A surface of loops crowded with lysine, arginine and aspartate poses a chemical problem: its charged groups are comfortable in water, and a binder must compensate for each one it buries. Here that surface belonged to indole-3-glycerol phosphate synthase (trpC) from Aeropyrum pernix, and the binder was an antibody Fv. All structures and outcomes reflect how a predictive model saw the interface, and none was measured in a laboratory.

Target sequence: MRDSFLQKAIASAKDRTSLLEEIAGNCSPKPGRPSLSSSIREWVYRVGGAVIAEYKRCSPSAGAISTLDPVSYVQATRDASAAYSVLTEPNWFCGSIELIPYFARYKPVLAKDFIVSETQIRIAACMGASAALLIMEALTPRELQELAAAASRYGVEVLVETPDASHAVEASRLAPGSIIGVNSRDLKTLRVDYEAMLREVSKAREQLPGEVILVAESGIDSPDKALKAFKAGAQAILVGTAFMKNPQLREKILAELLQIP

Starting antibody: VH: EVQLVQSGAEVKKPGESLKISCKGSGYSFTEYWIEWVRQMPGKGLEWMGEIDPSDSYTKYEKNFKGQVTISADKSISTAYLQWSSLKASDTAMYYCARGTYWDLSPKYAFDIWGQGTLVTVSS VL: EIVLTQSPGTLSLSPGERATLSCRSSQSLLHDDSNTYLHWYQQKPGQAPRLLIYKVSNRDSGIPDRFSGSGSGTDFTLTISRLEPEDFAVYYCMQGTHYPLTFGGGTKVEIK

The predicted pose of the binder on its target:
Amino acid sequence: MRDSFLQKAIASAKDRTSLLEEIAGNCSPKPGRPSLSSSIREWVYRVGGAVIAEYKRCSPSAGAISTLDPVSYVQATRDASAAYSVLTEPNWFCGSIELIPYFARYKPVLAKDFIVSETQIRIAACMGASAALLIMEALTPRELQELAAAASRYGVEVLVETPDASHAVEASRLAPGSIIGVNSRDLKTLRVDYEAMLREVSKAREQLPGEVILVAESGIDSPDKALKAFKAGAQAILVGTAFMKNPQLREKILAELLQIP
Amino acid sequence: EVQLVQSGAEVKKPGESLKISCKGSGYSFTEYWIEWVRQMPGKGLEWMGEIDPSDSYTKYEKNFKGQVTISADKSISTAYLQWSSLKASDTAMYYCARGTYWDLSPKYAFDIWGQGTLVTVSS
Amino acid sequence: EIVLTQSPGTLSLSPGERATLSCRSSQSLLHDDSNTYLHWYQQKPGQAPRLLIYKVSNRDSGIPDRFSGSGSGTDFTLTISRLEPEDFAVYYCMQGTHYPLTFGGGTKVEIK
């Protein structure tokens, strides 16, 4: 029938692979890339939670989100951010693999794209990415395992994005050592269900070992929503459009965390 | 012309079952969502839930989940709202509406509405 | 759940007058895609609702230009620049950004 946004994005990512190889050639992963998981754990230890700031210029349903350039975004966000999530998908998010170096010099970078091949992971690491996104709903269990293994060979950590607690537990088994995300956005409708996400984070925290990093994704646009996500059991939050519109929101979140007894 | 035509008014007793219908015509039924909206007498509009007729993916408002069933038969371009056991508090007007998708205009709005089905539940 | 509060509940005006209807959301309606999915519907007595405005300010096909929408974040306005006899109805705002979808309580525009 009609293809979902996710199906269209996967198809586009497959088509883009040859172009990525042409642009990057046989590059090798940059040495000395910082650890995303270590940065998150450090922030959790120091202040009780970590913020991943997302740089996203466009979206599929809105087009342009912000004209803020990477240098200005970093200046506004780096002091209170554990890491950056950088959109590299060009067709709907106006992203590029070439954006990664602007952020990687300051913080660990998660390459945020529809990753379907190990070529994408290698090239992201060539540009300085510390981690790559794998979307569980986009991949078969075997594909998830194979891409996570490839990421390990390139020294790239994985954030596996999942829709709920049962998938979070399965993702942790299929890709041991990965960071696990719970997304409040319905990938079929693109609408947000923040309250369901909180419930699923809490369920996932109860079922997963304490050392597994949980990340709450999407729908976090206020300090109150950020604090509720941390209280539910997330170690990190990933915030996109709210930070693109108000970069200082991150400092407000930090201030709230420091005031918890 | 694009339209949604709903089944006629119903008068029922508490405990009875009911299935009301919403038939789409003049457009590709499986390319749009069907939304269900309740309007209690003299009250405003309440979203009940939605269905993608192409694959029967459904979402319910929490208070209607388990109280009604939303379904569709795409072979006859028809969506349904169903109760297994009606209550007097189910007395209301029920509308179906066509919901758009992220890549259609007007995005996420309900651009075509059925005429409504009045359901009266009384002893 | 997002609560949409419409004010006033009733607006009594004469034809030719300007109508201003308010919709306030309990939370920001800004989507991660940077759109705001706030819509306006008109319902006349005994009739189904009709879409007027989608995404804050876009008129649906066939809607007269005397209807306009504005606002951002949590505060939204529907304006009817010159009321016509057929505009006396109940107006509802709705948000489509967050599950569950929610409607405002409505503003009844009636003849003074």

Numbering is sequential along each chain. Antibody residues are marked heavy or light, and unmarked residues belong to the target. Each mutant was made from and compared with the parent sequence, the best design up to that point.

## Mutant 1

Heavy E31→S and heavy W33→Y were combined with light L30→Y. The glutamate had hydrogen-bonded to R2 through its backbone, the tryptophan had rested on T189, and the leucine had grazed T241 and K245. The calculation probably disfavored this mutant. It gave no reliable binding geometry, so contacts could not explain the result.

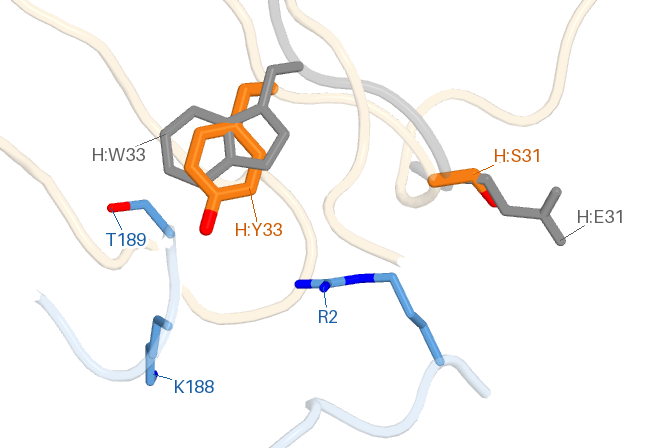
Heavy W33→Y and E31→S near R2, K188 and T189, with old side chains gray, new ones orange and target residues blue. Each close-up shows one of several predicted models, with close polar atoms joined by dashes; a bond that most other predictions lack is treated as absent in the text.

## Mutant 2

Heavy E31→S and light L30→V accompanied light Y99→W. The tyrosine had hydrogen-bonded to T189, lain against T189, R191 and D193, and paired backbones with V192. This combination was disfavored, and its placement was uncertain. Tryptophan may have fitted the tyrosine's niche poorly, although that change was not isolated.

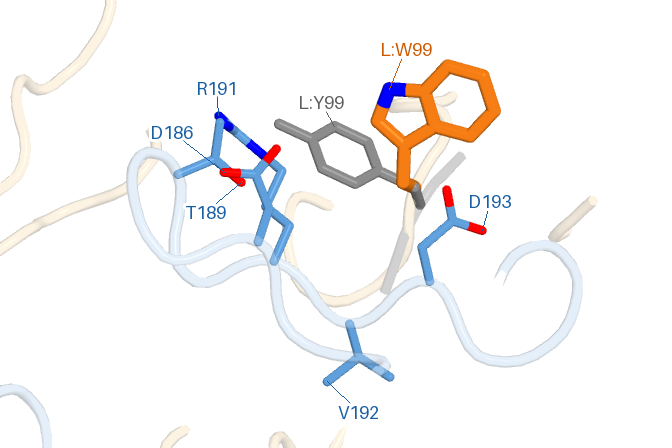
Light Y99→W with D186, T189, R191, V192 and D193.

## Mutant 3

Heavy E31→Y and light L30→V were joined by light Q27→R, replacing a glutamine that had hydrogen-bonded to K225. The calculation disfavored the set and left its geometry unresolved. Repulsion between the arginine and K225 was one possible cause.

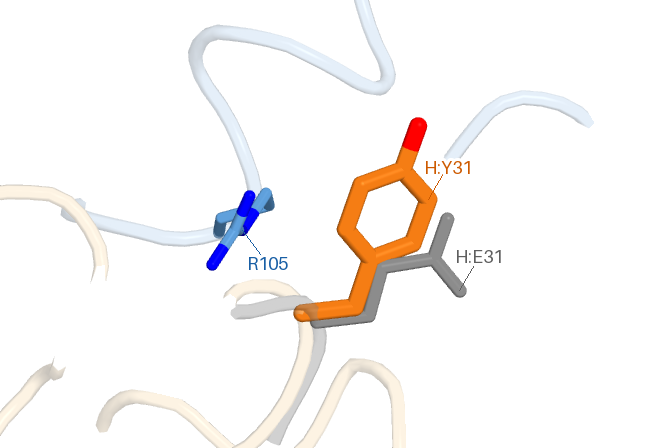
Heavy E31→Y and R105, with the old binder superimposed on the new pose.

## Mutant 4

The changes were heavy E31→S and S54→D, with light L30→V, H31→F and T97→Y. Heavy S54 had touched M1, light H31 had contacted L190 and hydrogen-bonded to its backbone, and light T97 had paired backbones with V192. Strongly favored by the calculation, this mutant became the parent sequence.

Light Y97 kept the backbone pairing, lay against R191 and V192, and hydrogen-bonded to R185. The other new residues made marginal contact at most, while heavy W102 left F5, P60 and L190. The tyrosine's reach plausibly helped, but no single change could be credited.

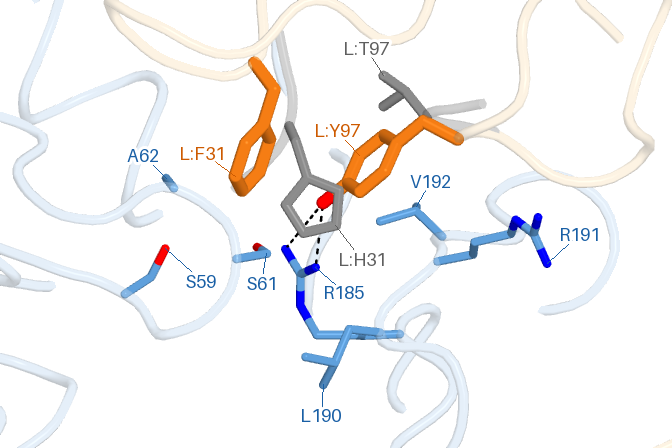
Light H31→F and T97→Y with S61, R185, L190, R191 and V192.

## Mutant 5

Light L101→E replaced a leucine resting against R191. The calculation was indifferent, and the parent sequence stood. Glutamate kept the contact and added a salt bridge to R191, perhaps only repaying the cost of withdrawing its charge from water.

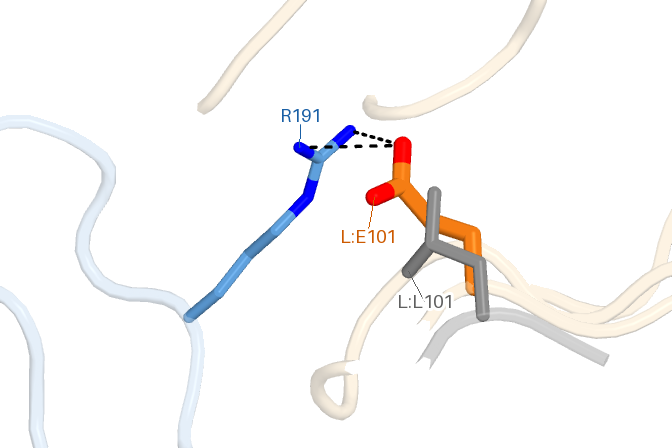
Light L101→E beside R191.

## Mutant 6

Light V30→E and D33→E replaced a valine with no stable contact and an aspartate then grazing I65 and K245. The pair was neither favored nor disfavored, and was set aside. Light E30 brushed K245, while light E33 formed a salt bridge with R185 and hydrogen bonds to S59, S61, A62 and K245. Light D32, however, approached the similarly charged D221, which may have offset these gains.

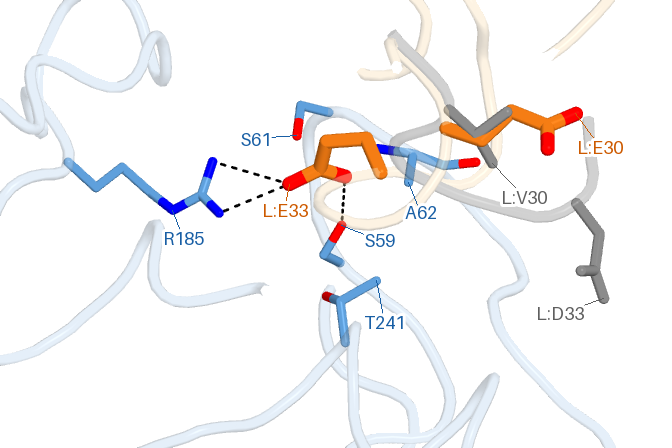
Light D33→E and V30→E with S59, S61, A62, R185 and T241, the old binder overlaid on the new pose.

## Mutant 7

Heavy S31→D was combined with light L29→F and V30→E. The serine had skimmed R2, and neither light residue had made steady contact. The calculation favored this mutant by a large margin, and it became the parent sequence.

Heavy D31 and light E30 only brushed R2 and K245, respectively, and light F29 had no stable partner. Elsewhere, light F31 settled against A242, K245 and N246. A reshaped loop or better charge complementarity could have contributed, but the changes were not separated.

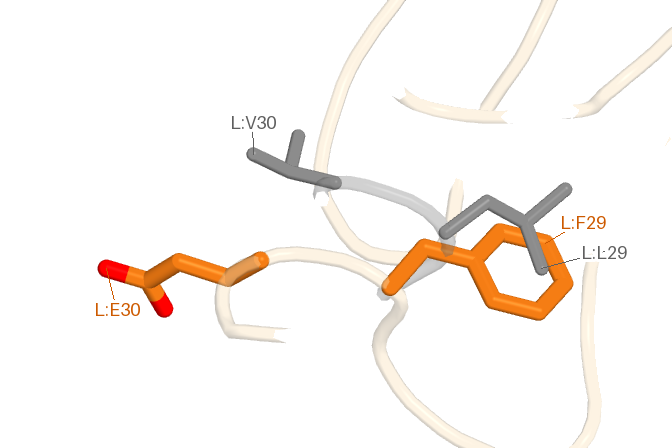
Light V30→E and L29→F, with no target residue near enough to draw.

## Mutant 8

Light S34→G removed a side chain that had hydrogen-bonded to the backbone of A64. It was disfavored by the calculation. Glycine only grazed T241 and K245, and light F31 lost contact with D221 and A242, suggesting that serine had steadied this version of the loop.

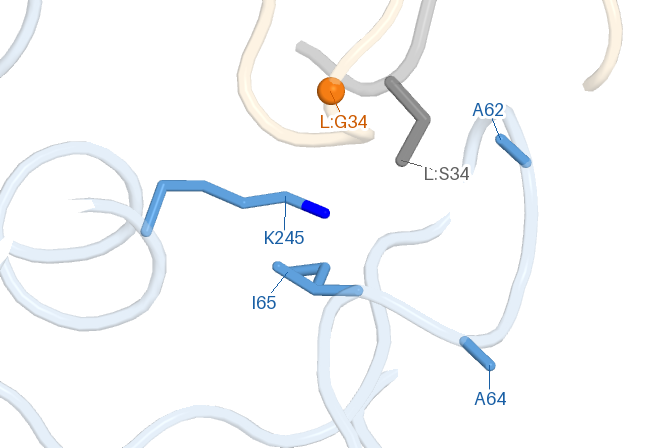
Light S34→G with A62, A64, I65 and K245.

## Mutant 9

Light D60→F altered a position without lasting target contact. The outcome was essentially unchanged, and the change was not kept. Phenylalanine also found no partner, consistent with a position outside the interface.

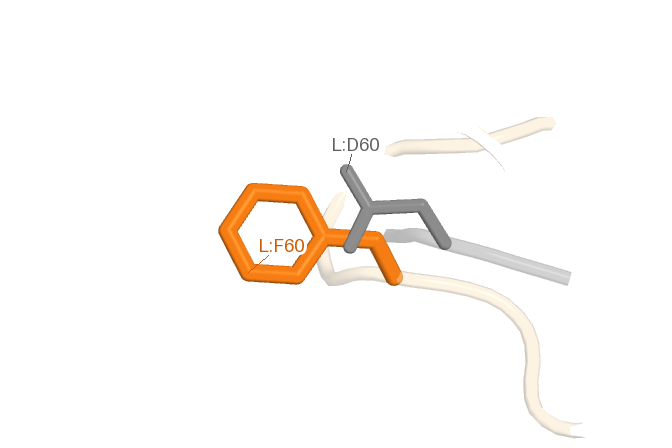
Light D60→F, with no target residue within drawing distance.

## Mutant 10

Light D33→E was made alone. In this parent sequence, the aspartate had touched A62 and hydrogen-bonded to S61 and, through its backbone, K245. The calculation showed no preference, so aspartate stayed. Glutamate formed salt bridges with K56 and R185 and hydrogen bonds to S59 and T241. The cost of desolvating and ordering the longer side chain may have cancelled their benefit.

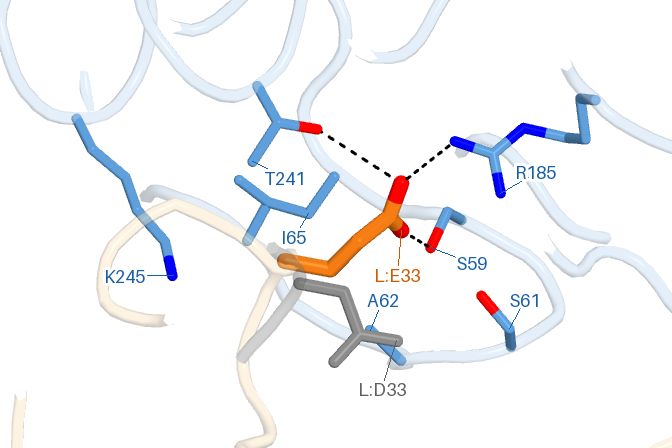
Light D33→E among S59, S61, A62, R185, T241 and K245.

## Mutant 11

Heavy S56→D, at a position with no steady contact, accompanied light D33→E and S34→G, whose original residues had engaged S61, A62, A64 and K245. The set was slightly favored and became the parent sequence. Light E33 bridged K56 and R185 and hydrogen-bonded to T241, light G34 brushed A62 and K245, and heavy D56 remained unengaged. Neither light change had helped alone, so glycine may have accommodated the glutamate, or the added heavy-chain charge may have contributed.

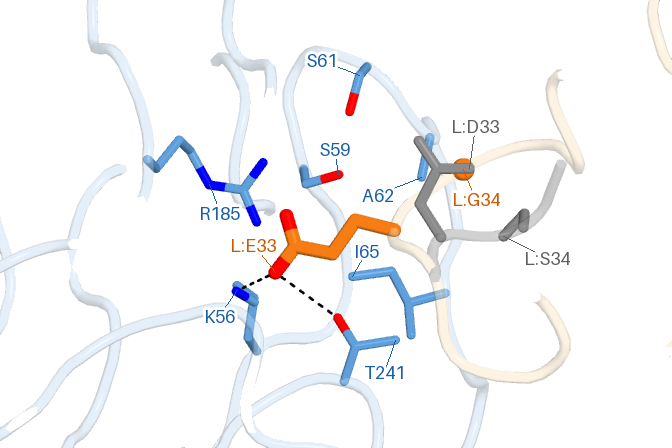
Light D33→E and S34→G with K56, S59, A62, R185 and T241.

## Mutant 12

Heavy L104→S came with light F31→Y and D60→F. The leucine had lain against F5 and W92, and the phenylalanine against D221, A242, K245 and N246. The mutant came out level with the parent sequence and was not retained. Light Y31 preserved the ring's contacts and hydrogen-bonded to N246, whereas heavy S104 and light F60 had no steady partners. A small gain and a small loss may have balanced.

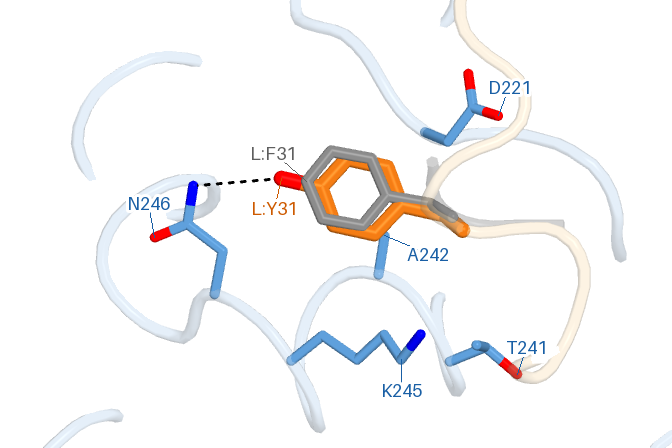
Light F31→Y with D221, T241, A242, K245 and N246.

## Mutant 13

Heavy L104→S was paired with light N35→Y, where asparagine had grazed S61. Neither sequence was favored over the other, and the parent sequence remained. Heavy S104 brushed P60, and light Y35 merely skimmed S61. Heavy W102 shifted from R2 and K8 onto F5 and P60, possibly compensating for the missing leucine.

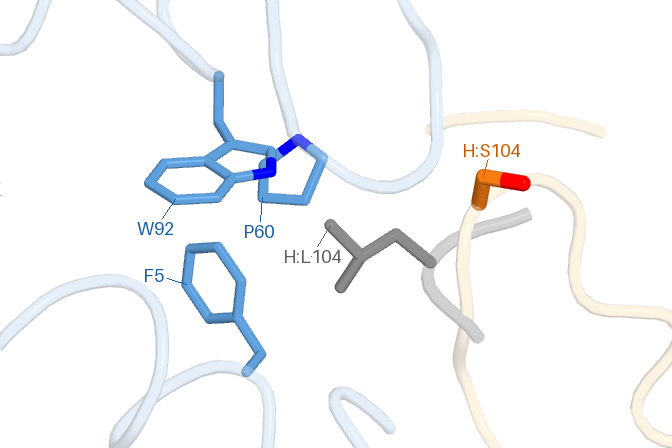
Heavy L104→S with F5, P60 and W92.

## Mutant 14

Light E33→R reversed the charge of the residue that had bridged K56 and R185 and hydrogen-bonded to T241. The calculation strongly disfavored it. Arginine lay instead against A64 and I65, and light F31 lost A242 and K245. Repulsion from the two basic target residues probably displaced the loop.

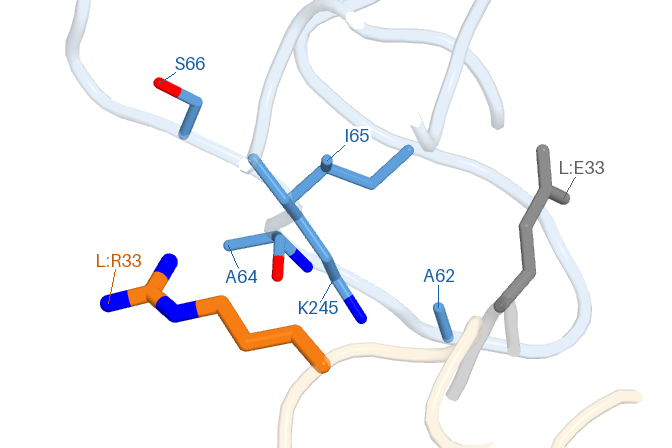
Light E33→R with A62, A64, I65, S66 and K245, the old binder superimposed on the new pose.

## Mutant 15

Light F31→Y, made alone, added a hydroxyl to the ring lying against D221, A242, K245 and N246. It was slightly favored by the calculation and was kept. Tyrosine retained those contacts and hydrogen-bonded to N246, while the backbone of light E30 gained a bond to K245. The likely benefit was added polar contact without loss of packing.

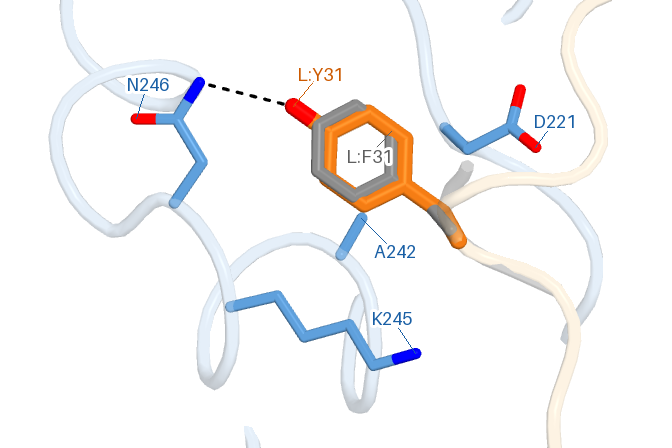
Light F31→Y against D221, A242, K245 and N246.

## The resulting design

Mutant 15 was the best overall, with a confidently predicted interface, and was strongly favored over the start. It carried heavy E31→D, S54→D and S56→D, and light L29→F, L30→E, H31→Y, D33→E, S34→G and T97→Y.

Final antibody: VH: EVQLVQSGAEVKKPGESLKISCKGSGYSFTDYWIEWVRQMPGKGLEWMGEIDPDDDYTKYEKNFKGQVTISADKSISTAYLQWSSLKASDTAMYYCARGTYWDLSPKYAFDIWGQGTLVTVSS VL: EIVLTQSPGTLSLSPGERATLSCRSSQSFEYDEGNTYLHWYQQKPGQAPRLLIYKVSNRDSGIPDRFSGSGSGTDFTLTISRLEPEDFAVYYCMQGYHYPLTFGGGTKVEIK

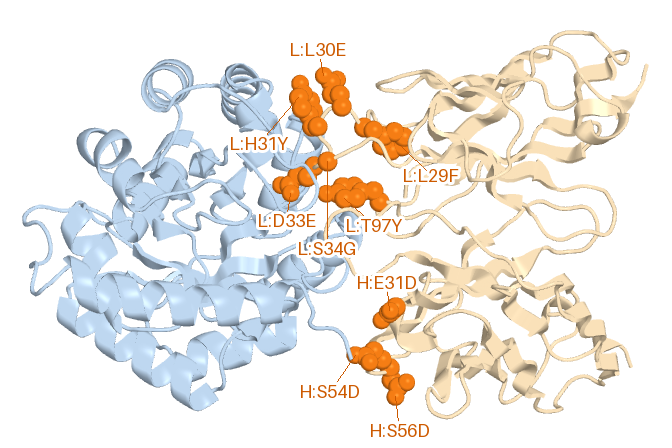
The final complex, with the target pale blue, the binder pale orange and side chains that differ from the start as orange spheres.

The predictions favored acids facing the target's basic residues, together with tyrosines that both packed and hydrogen-bonded. Heavy E50 paired with R191, heavy D52 and D55 with K188, and light E33 with K56 and R185, while heavy K59 and Y57 met the acidic D186. Light Y97 and Y99 held the loop from R185 to D193, supported by heavy W33 and Y108, and light Y31 covered the patch around A242 and N246.

The clearest thing to avoid was positive charge at light position 33. Glycine at light position 34 was disfavored alone and accepted only in combination. Sets replacing light Q27 or Y99, and probably heavy W33, also fared worse, though the cause was never isolated. Heavy L104 and light D60 appeared tolerant of change, and extra salt bridges did not by themselves improve predicted binding.